A tryptophan exposed on a helix and surrounded by charged side chains poses a double problem: a binder has to cover a broad aromatic ring without stripping nearby polar groups of water and leaving them unpaired. Such a site lies on the bacterial molybdopterin synthase sulfur carrier subunit, approached here with a nanobody. All structures and binding effects described are computed predictions, not laboratory measurements.

Target sequence: MKIKLRFFGQLRDLTKRDEIELEVQNKTTVGDLIWLVGERFPQLREHLKVVSFAVDNEYATKDSELKDGNEVGLLPPISGGSHG

Starting nanobody: QVQLVESGGGVVQTGDSLMLSCTVSGHTSGLDIMGWFRQTPRKQREFVAAISIKNGITIYGNSVKGRFTVSRDNAKNMVYLRMNSLKPEDTAVYFCAVYVDVSPDPVSFGYEEYWGQGTQVTVSS

In silico complex, binder last:
């Protein structure tokens, strides 16, 4: 299946891209996708520890299953963000 | 601590098949992803293949797609790489790696990485 991955904030600068398309297996989760992103863009690995993820403009968790055509946004925190 | 031992490397001919094994031992709770990487002396380490422990999905590097297959045996804590249609450019040291999820909650990501010592694969023309 095909996934569109969008980079926001400083992730755009680090990758020099607004977005990329990835082909992944059915049942791939957000967590699996993020691991793949860290392997393809090693310069992002530390940033990926603190980004939020949106699937089709809704916040997601690492266990969220992706579907064909999903748009996944990588959203860095503005400053000092926390989750809970 | 997690320890990894690769095995199954060797010298083979162009067109041959070979299977690598990786045995994972130690504190294995939280294993999420197991992968294979390879390195030649002049290049940075290249991603080869990975498998998610939880859901079994596989991811392949473009240079090996269609020729290599990654699989797992969760009961034995082993991951395998079957390499078919080997070419001289597949010659490298192959490393097994595991990624342990250490995130504090379901909306964040953090992995600890553990690496094996590598096993040599040499493909003669």
């Amino acid at each position: 299946m095909k996934i569109k991955l969008r980079f926001f904030g400083q992730l755009r600068d680090l990758t020099k891209r607004d977005e990329i398309e990835l082909e992944v297996q059915n049942k791939t989760t957000v967590g699996d996708l993020i691991w793949l992103v860290g392997e393809r863009f090693p310069q992002l690995r530390e940033h990926l520890k603190v980004v939020s993820f949106a699937v089709d403009n809704e916040y997601a968790t690492k266990d969220s299953e992706l579907k064909d055509g999903n748009e996944v946004g990588l959203l860095p925190p503005i400053s000092g963000g926390s989750h809970g | 601590q997690v320890q990894l031992v690769e095995s199954g490397g060797g010298v083979v001919q162009t067109g041959d098949s070979l299977m690598l094994s990786c045995t994972v031992s130690g504190h294995t709770s939280g294993l999420d992803i197991m992968g294979w990487f390879r390195q030649t002396p002049r290049k940075q380490r290249e991603f080869v293949a990975a498998i998610s422990i939880k859901n079994g999905i596989t991811i392949y590097g473009n240079s090996v797609k269609g020729r290599f297959t990654v699989s797992r045996d969760n009961a034995k804590n082993m991951v395998y790489l079957r390499m078919n249609s080997l070419k001289p450019e597949d010659t490298a040291v192959y490393f097994c790696a595991v990624y342990v999820d250490v995130s504090p909650d379901p909306v964040s990501f953090g992995y600890e990485e553990y690496w094996g010592q590598g096993t040599q694969v040499t493909v003669s023309s």

Residues are numbered sequentially along each chain. In the starting model, the nanobody's framework and its three binding loops, CDR1 to CDR3, gather around target Trp35. CDR2 also meets the target from Gln25 to Asp32, while CDR3 reaches target Thr61 and Lys62. Each trial modifies the current lead, the best design so far.

The first trial makes the replacement I57L in CDR2, and computed binding goes down. The original isoleucine rests against target Gln25, Lys27 and Asp32, whereas the leucine variant cannot be placed reliably. Since the two side chains are the same size, the position of their branch may matter.

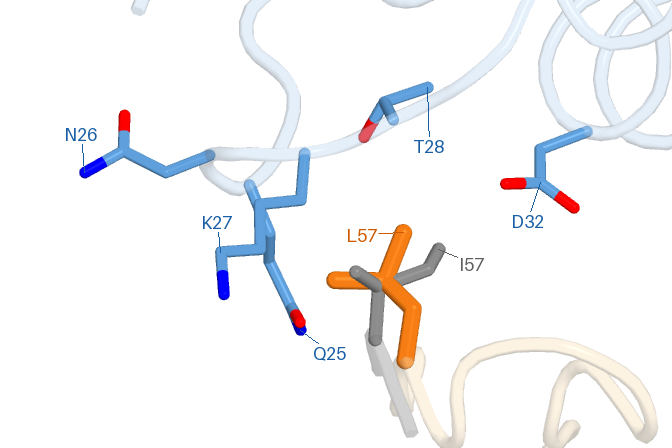
I57L is shown near target Gln25, Lys27 and Asp32, with the old side chain gray, the new one orange and target residues blue. These views use one predicted model apiece and draw its polar contacts as dashes; some don't hold up in repeat predictions, and the text doesn't count them.

Pairing I57V in CDR2 with F109I in CDR3 is expected to enhance affinity. Val57, branched near the backbone like isoleucine, lies against target Lys27 and Thr28. Ile109 keeps the phenylalanine's contacts with target Gly31, Ile34 and Phe53 and adds Lys62. That lysine also gains packing from binder Asp101 and a backbone hydrogen bond from binder Ser103, although binder Glu113 loses its salt bridge to target Arg45. A closer fit around the lysine could explain the gain, but neither replacement can be credited alone. Both pass into the current lead.

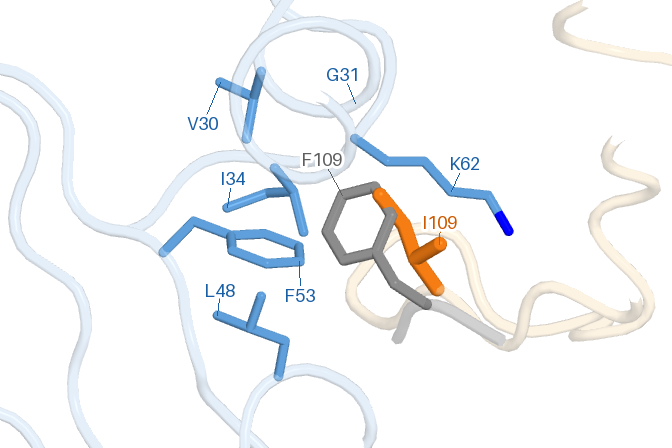
F109I is shown among target Gly31, Ile34, Phe53 and Lys62.

With N55K in CDR2 and P106V in CDR3, computed binding goes down. In the current lead, Asn55 hydrogen bonds to target Asp32 and the backbone of Lys27, while Pro106 touches target Thr61 and pairs backbone to backbone with Lys62. The variant yields no dependable model of the complex, and either replacement could be responsible.

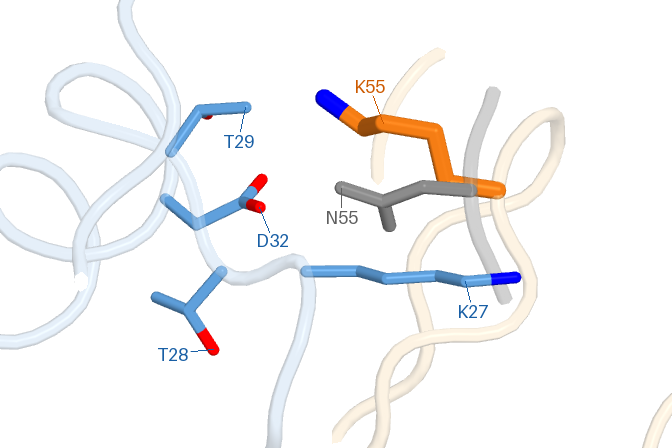
N55K appears beside target Lys27, Thr28, Thr29 and Asp32.

The CDR2 replacement S52G is expected to reduce affinity. Binder Ser52 hydrogen bonds to target Asp32, and glycine has no hydroxyl to offer. It may also loosen the loop, though the variant's position on the target is too uncertain to tell.

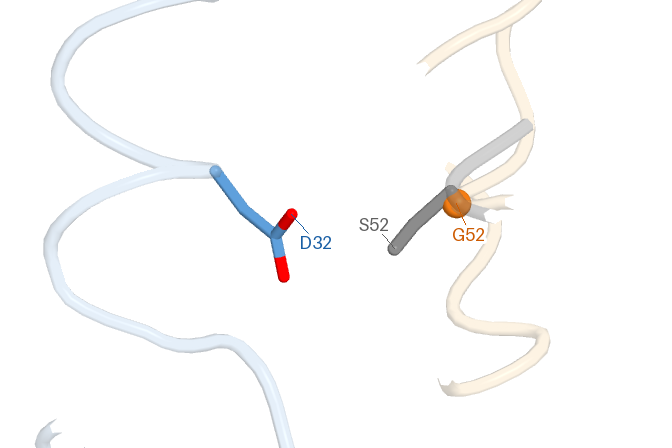
S52G is shown with target Asp32.

Next comes P106Y in CDR3, for which computed binding goes down. Tyrosine preserves the contact with target Thr61 and the backbone bond to Lys62. Elsewhere, however, binder Ser52 loses its bond to target Asp32, and target Lys62 loses the packing of binder Asp101 and the bond from Ser103. Proline's rigid ring may help by holding the loop in shape for its neighbours.

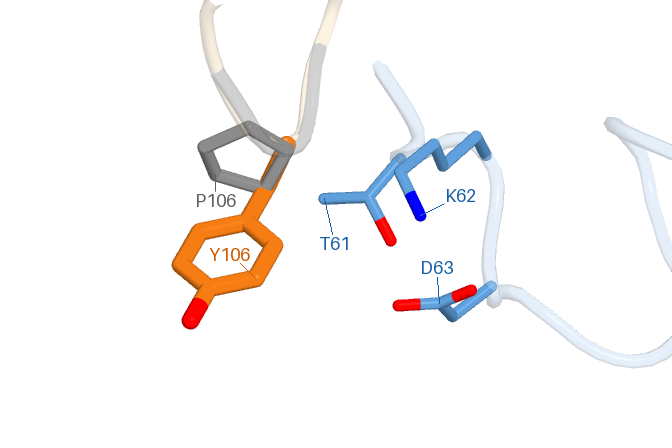
P106Y appears alongside target Thr61, Lys62 and Asp63.

Making I109T in CDR3 is expected to reduce affinity. Threonine still touches target Lys62 but gives up Gly31, Ile34 and Phase53. A smaller, more polar side chain seems poorly suited to that hydrophobic patch, and a new salt bridge between binder Lys54 and target Asp63 does not make up the difference.

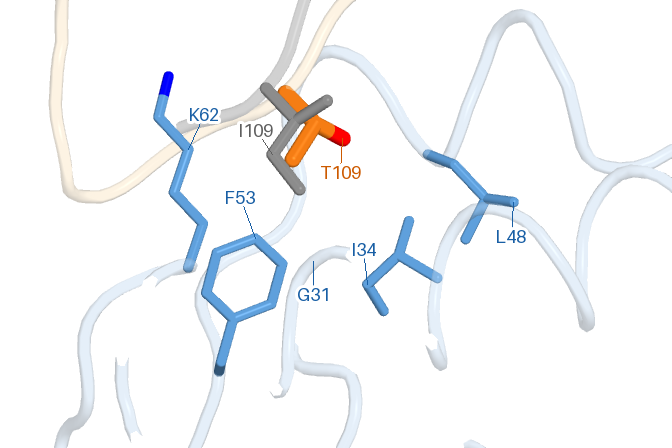
I109T is shown with target Gly31, Ile34, Phe53 and Lys62.

When CDR3 receives D101E, computed binding goes down sharply. Binder Asp101 lies against target Lys62 and forms a salt bridge with it. Glutamate keeps the charge but adds a carbon, and no trustworthy bound arrangement emerges. The likely lesson is that this charge must sit at a particular distance from the backbone.

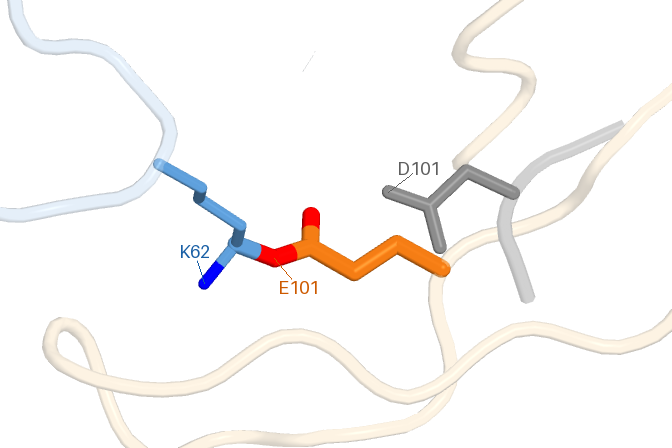
D101E is shown next to target Lys62.

The replacement I109N in CDR3 is expected to reduce affinity greatly. It puts a polar amide where isoleucine meets target Gly31, Ile34 and Phe53, and the binder's placement becomes uncertain. Together with the threonine result, this suggests that the patch needs a nonpolar partner.

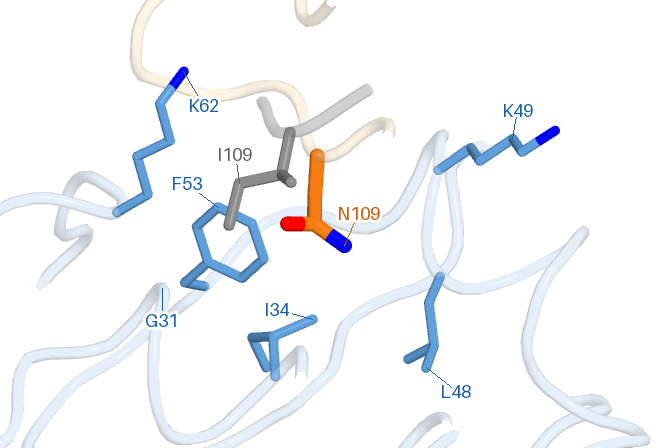
I109N appears among target Gly31, Ile34, Phe53 and Lys62.

With S108Y in CDR3, computed binding stays about level. Tyrosine retains the backbone hydrogen bond to target Lys62 and adds contact with target Val50, Val51 and Ser52. The contacts do not explain why this extra surface brings no benefit. The current lead keeps its serine.

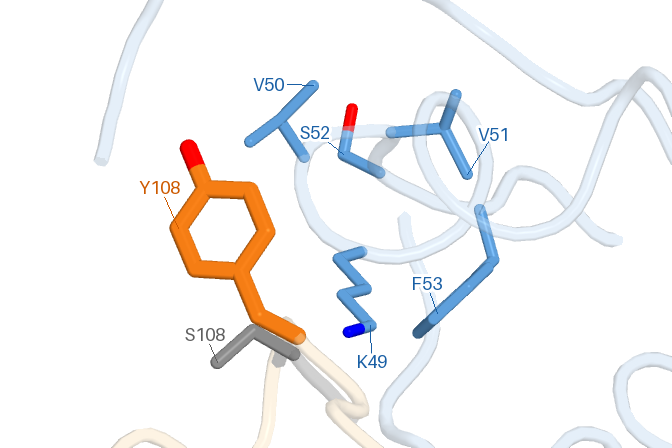
S108Y is shown along the target stretch from Lys49 to Phe53.

A trial of A50T in CDR2 follows, and computed binding goes down. The methyl group of binder Ala50 sits against target Trp35. Threonine may crowd the ring or bury an unpaired hydroxyl, but there is no reliable structure of the variant to confirm either idea.

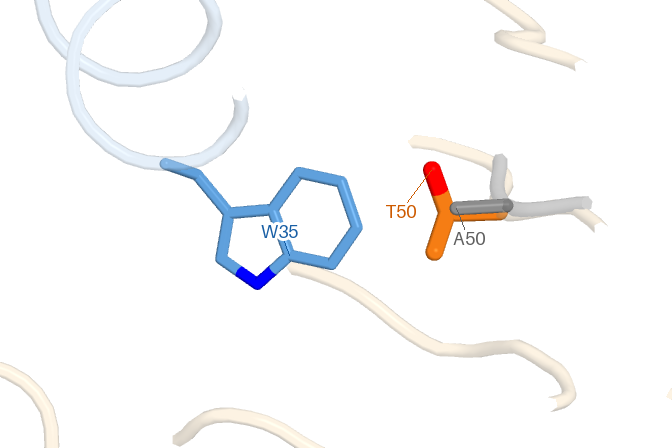
A50T is shown beside target Trp35.

Introducing N55D in CDR2 is expected to reduce affinity by a wide margin. Asparagine's amide can donate hydrogen bonds, which suits its links to target Asp32 and the Lys27 backbone. Aspartate has nearly the same shape, but its side chain cannot donate and would bring one negative charge toward another. This plausibly explains why the model settles on no clear placement.

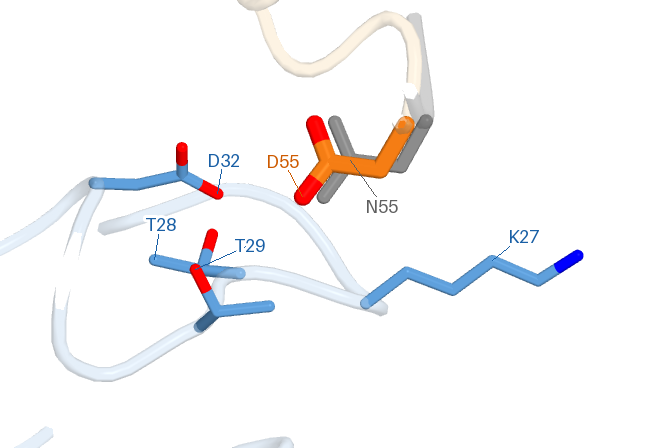
N55D appears near target Lys27 and Asp32.

The CDR3 replacement Y99W leaves predicted affinity essentially unchanged. Tryptophan still lies against target Trp35 but lacks tyrosine's hydrogen bond to target Glu39, while binder Lys54 gains a salt bridge to target Asp63. The aromatic contact may matter more here than the hydroxyl. Tyr99 stays in the current lead.

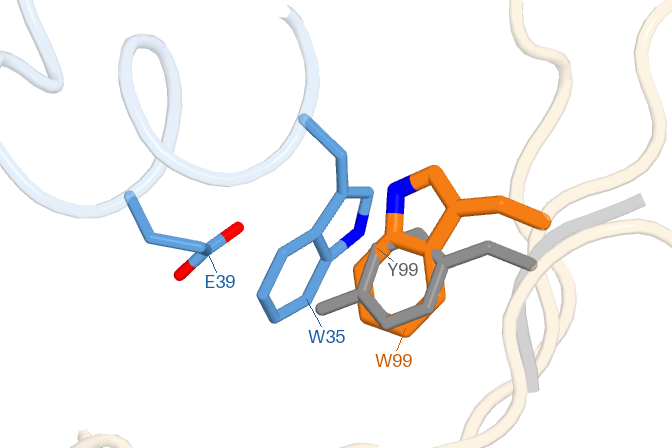
Y99W is shown with target Trp35 and Glu39.

With L31F in CDR1, computed binding goes up. Neither leucine nor phenylalanine makes lasting contact with the target, so the effect is probably indirect, perhaps through the shape of the loop. Binder Asp32 no longer sits close to the like charge of target Asp32, and framework Phe47 gains contact with target Glu39, although binder Tyr99 loses its hydrogen bond to that glutamate. Relief of repulsion is a reasonable explanation. Phe31 joins Val57 and Ile109 in the current lead.

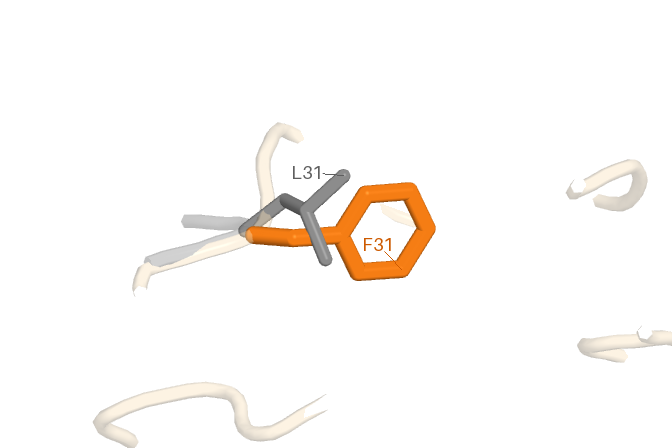
L31F is shown with no target residue near enough to be drawn.

Placing Y99L in CDR3 is expected to reduce affinity substantially. Leucine still touches target Trp35, but the binder shifts on the target. New contacts form, including one from framework Phe37 to target Trp35, while binder Ser103 and Asp105 lose their backbone bonds to target Lys62 and binder Pro106 leaves target Thr61. Since tryptophan is tolerated here, a broad, flat ring may be what keeps the binder seated.

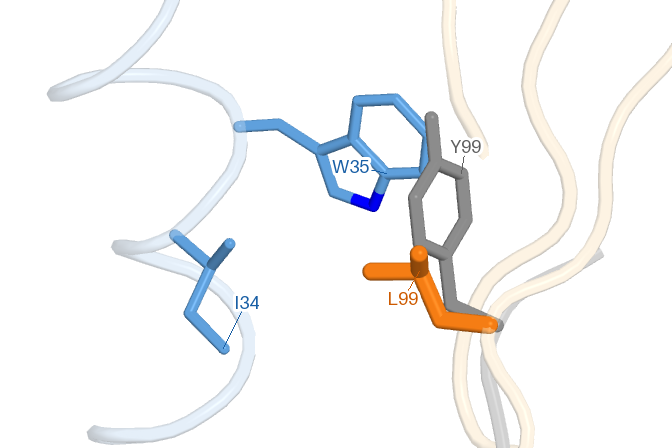
Y99L appears near target Ile34 and Trp35, with the old binder laid onto the new pose.

When CDR3 takes G110D, computed binding goes up. Glycine only grazes target Lys49, whereas aspartate lies against it and forms a salt bridge. The gain probably comes from pairing a nearby positive charge at no cost to existing contacts. Asp110 is carried into the current lead.

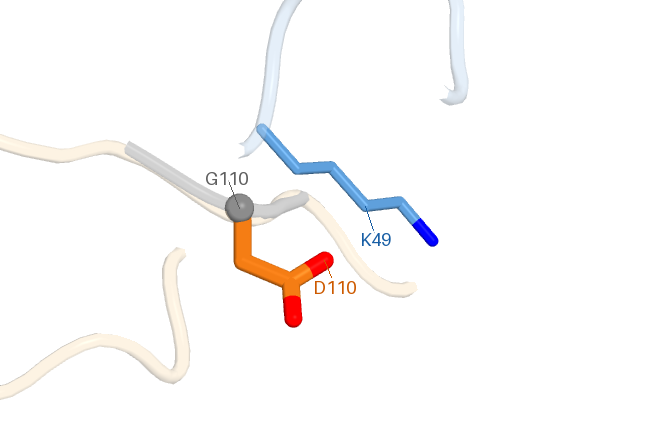
G110D is shown beside target Lys49.

Combining N55K in CDR2 with Y111Q in CDR3 is expected to reduce affinity steeply. Lys55 trades the hydrogen bonds to target Lys27 and Asp32 for contact with target Thr29 and a salt bridge to Glu65. Tyr111 covers target Trp35 and hydrogen bonds to the Gly31 backbone, whereas glutamine merely brushes the tryptophan. Binder Val107 gains contact with target Thr61, but binder Ser52 loses its bond to target Asp32. The losses apparently outweigh the gains, though their cost cannot be divided between the two replacements.

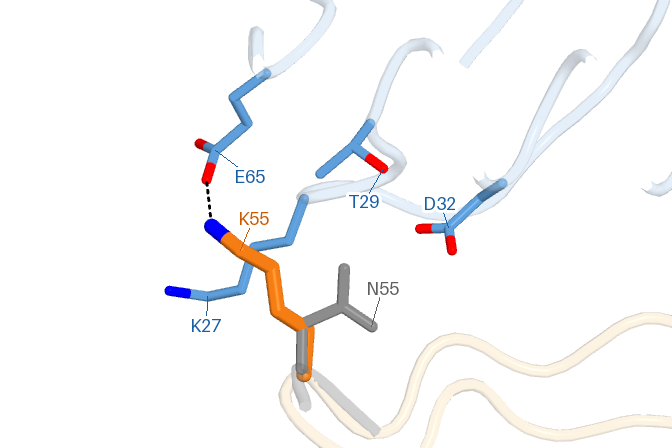
N55K is shown with target Lys27, Thr29, Asp32 and Glu65.

The best design overall carries L31F, I57V, F109I and G110D. Its computed binding is far above that of the starting nanobody, and its interface is predicted with moderate confidence.

Final nanobody: QVQLVESGGGVVQTGDSLMLSCTVSGHTSGFDIMGWFRQTPRKQREFVAAISIKNGVTIYGNSVKGRFTVSRDNAKNMVYLRMNSLKPEDTAVYFCAVYVDVSPDPVSIDYEEYWGQGTQVTVSS

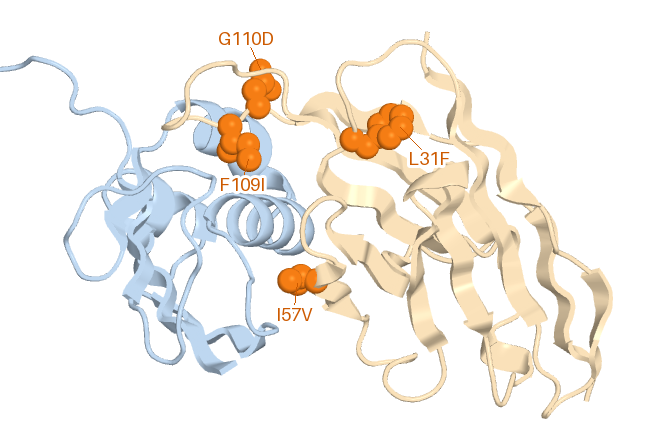
The whole final complex is shown with the target pale blue, the binder pale orange and the side chains that differ from the start as orange spheres.

The predictions favor a binder that surrounds target Trp35 with nonpolar and aromatic side chains, here Ile33, Phe47, Ala50, Ile59, Tyr99 and Tyr111. Binder position 50 does best small and position 99 aromatic, while position 109 needs a hydrophobic side chain for target Ile34 and Phe53. In CDR2, the models prefer the neutral hydrogen bond donors Ser52 and Asn55 facing target Asp32, with valine or isoleucine at 57. Just off the interface, they favor phenylalanine over leucine at binder position 31.

They also favor aspartates at binder positions 101 and 110 to meet target Lys62 and Lys49, and proline at 106 within the loop whose backbone bonds to Lys62. The changes to avoid are negative charge near target Asp32, polar side chains at binder position 109, a longer acid at 101, and new contacts that come at the expense of the established hydrogen bonds.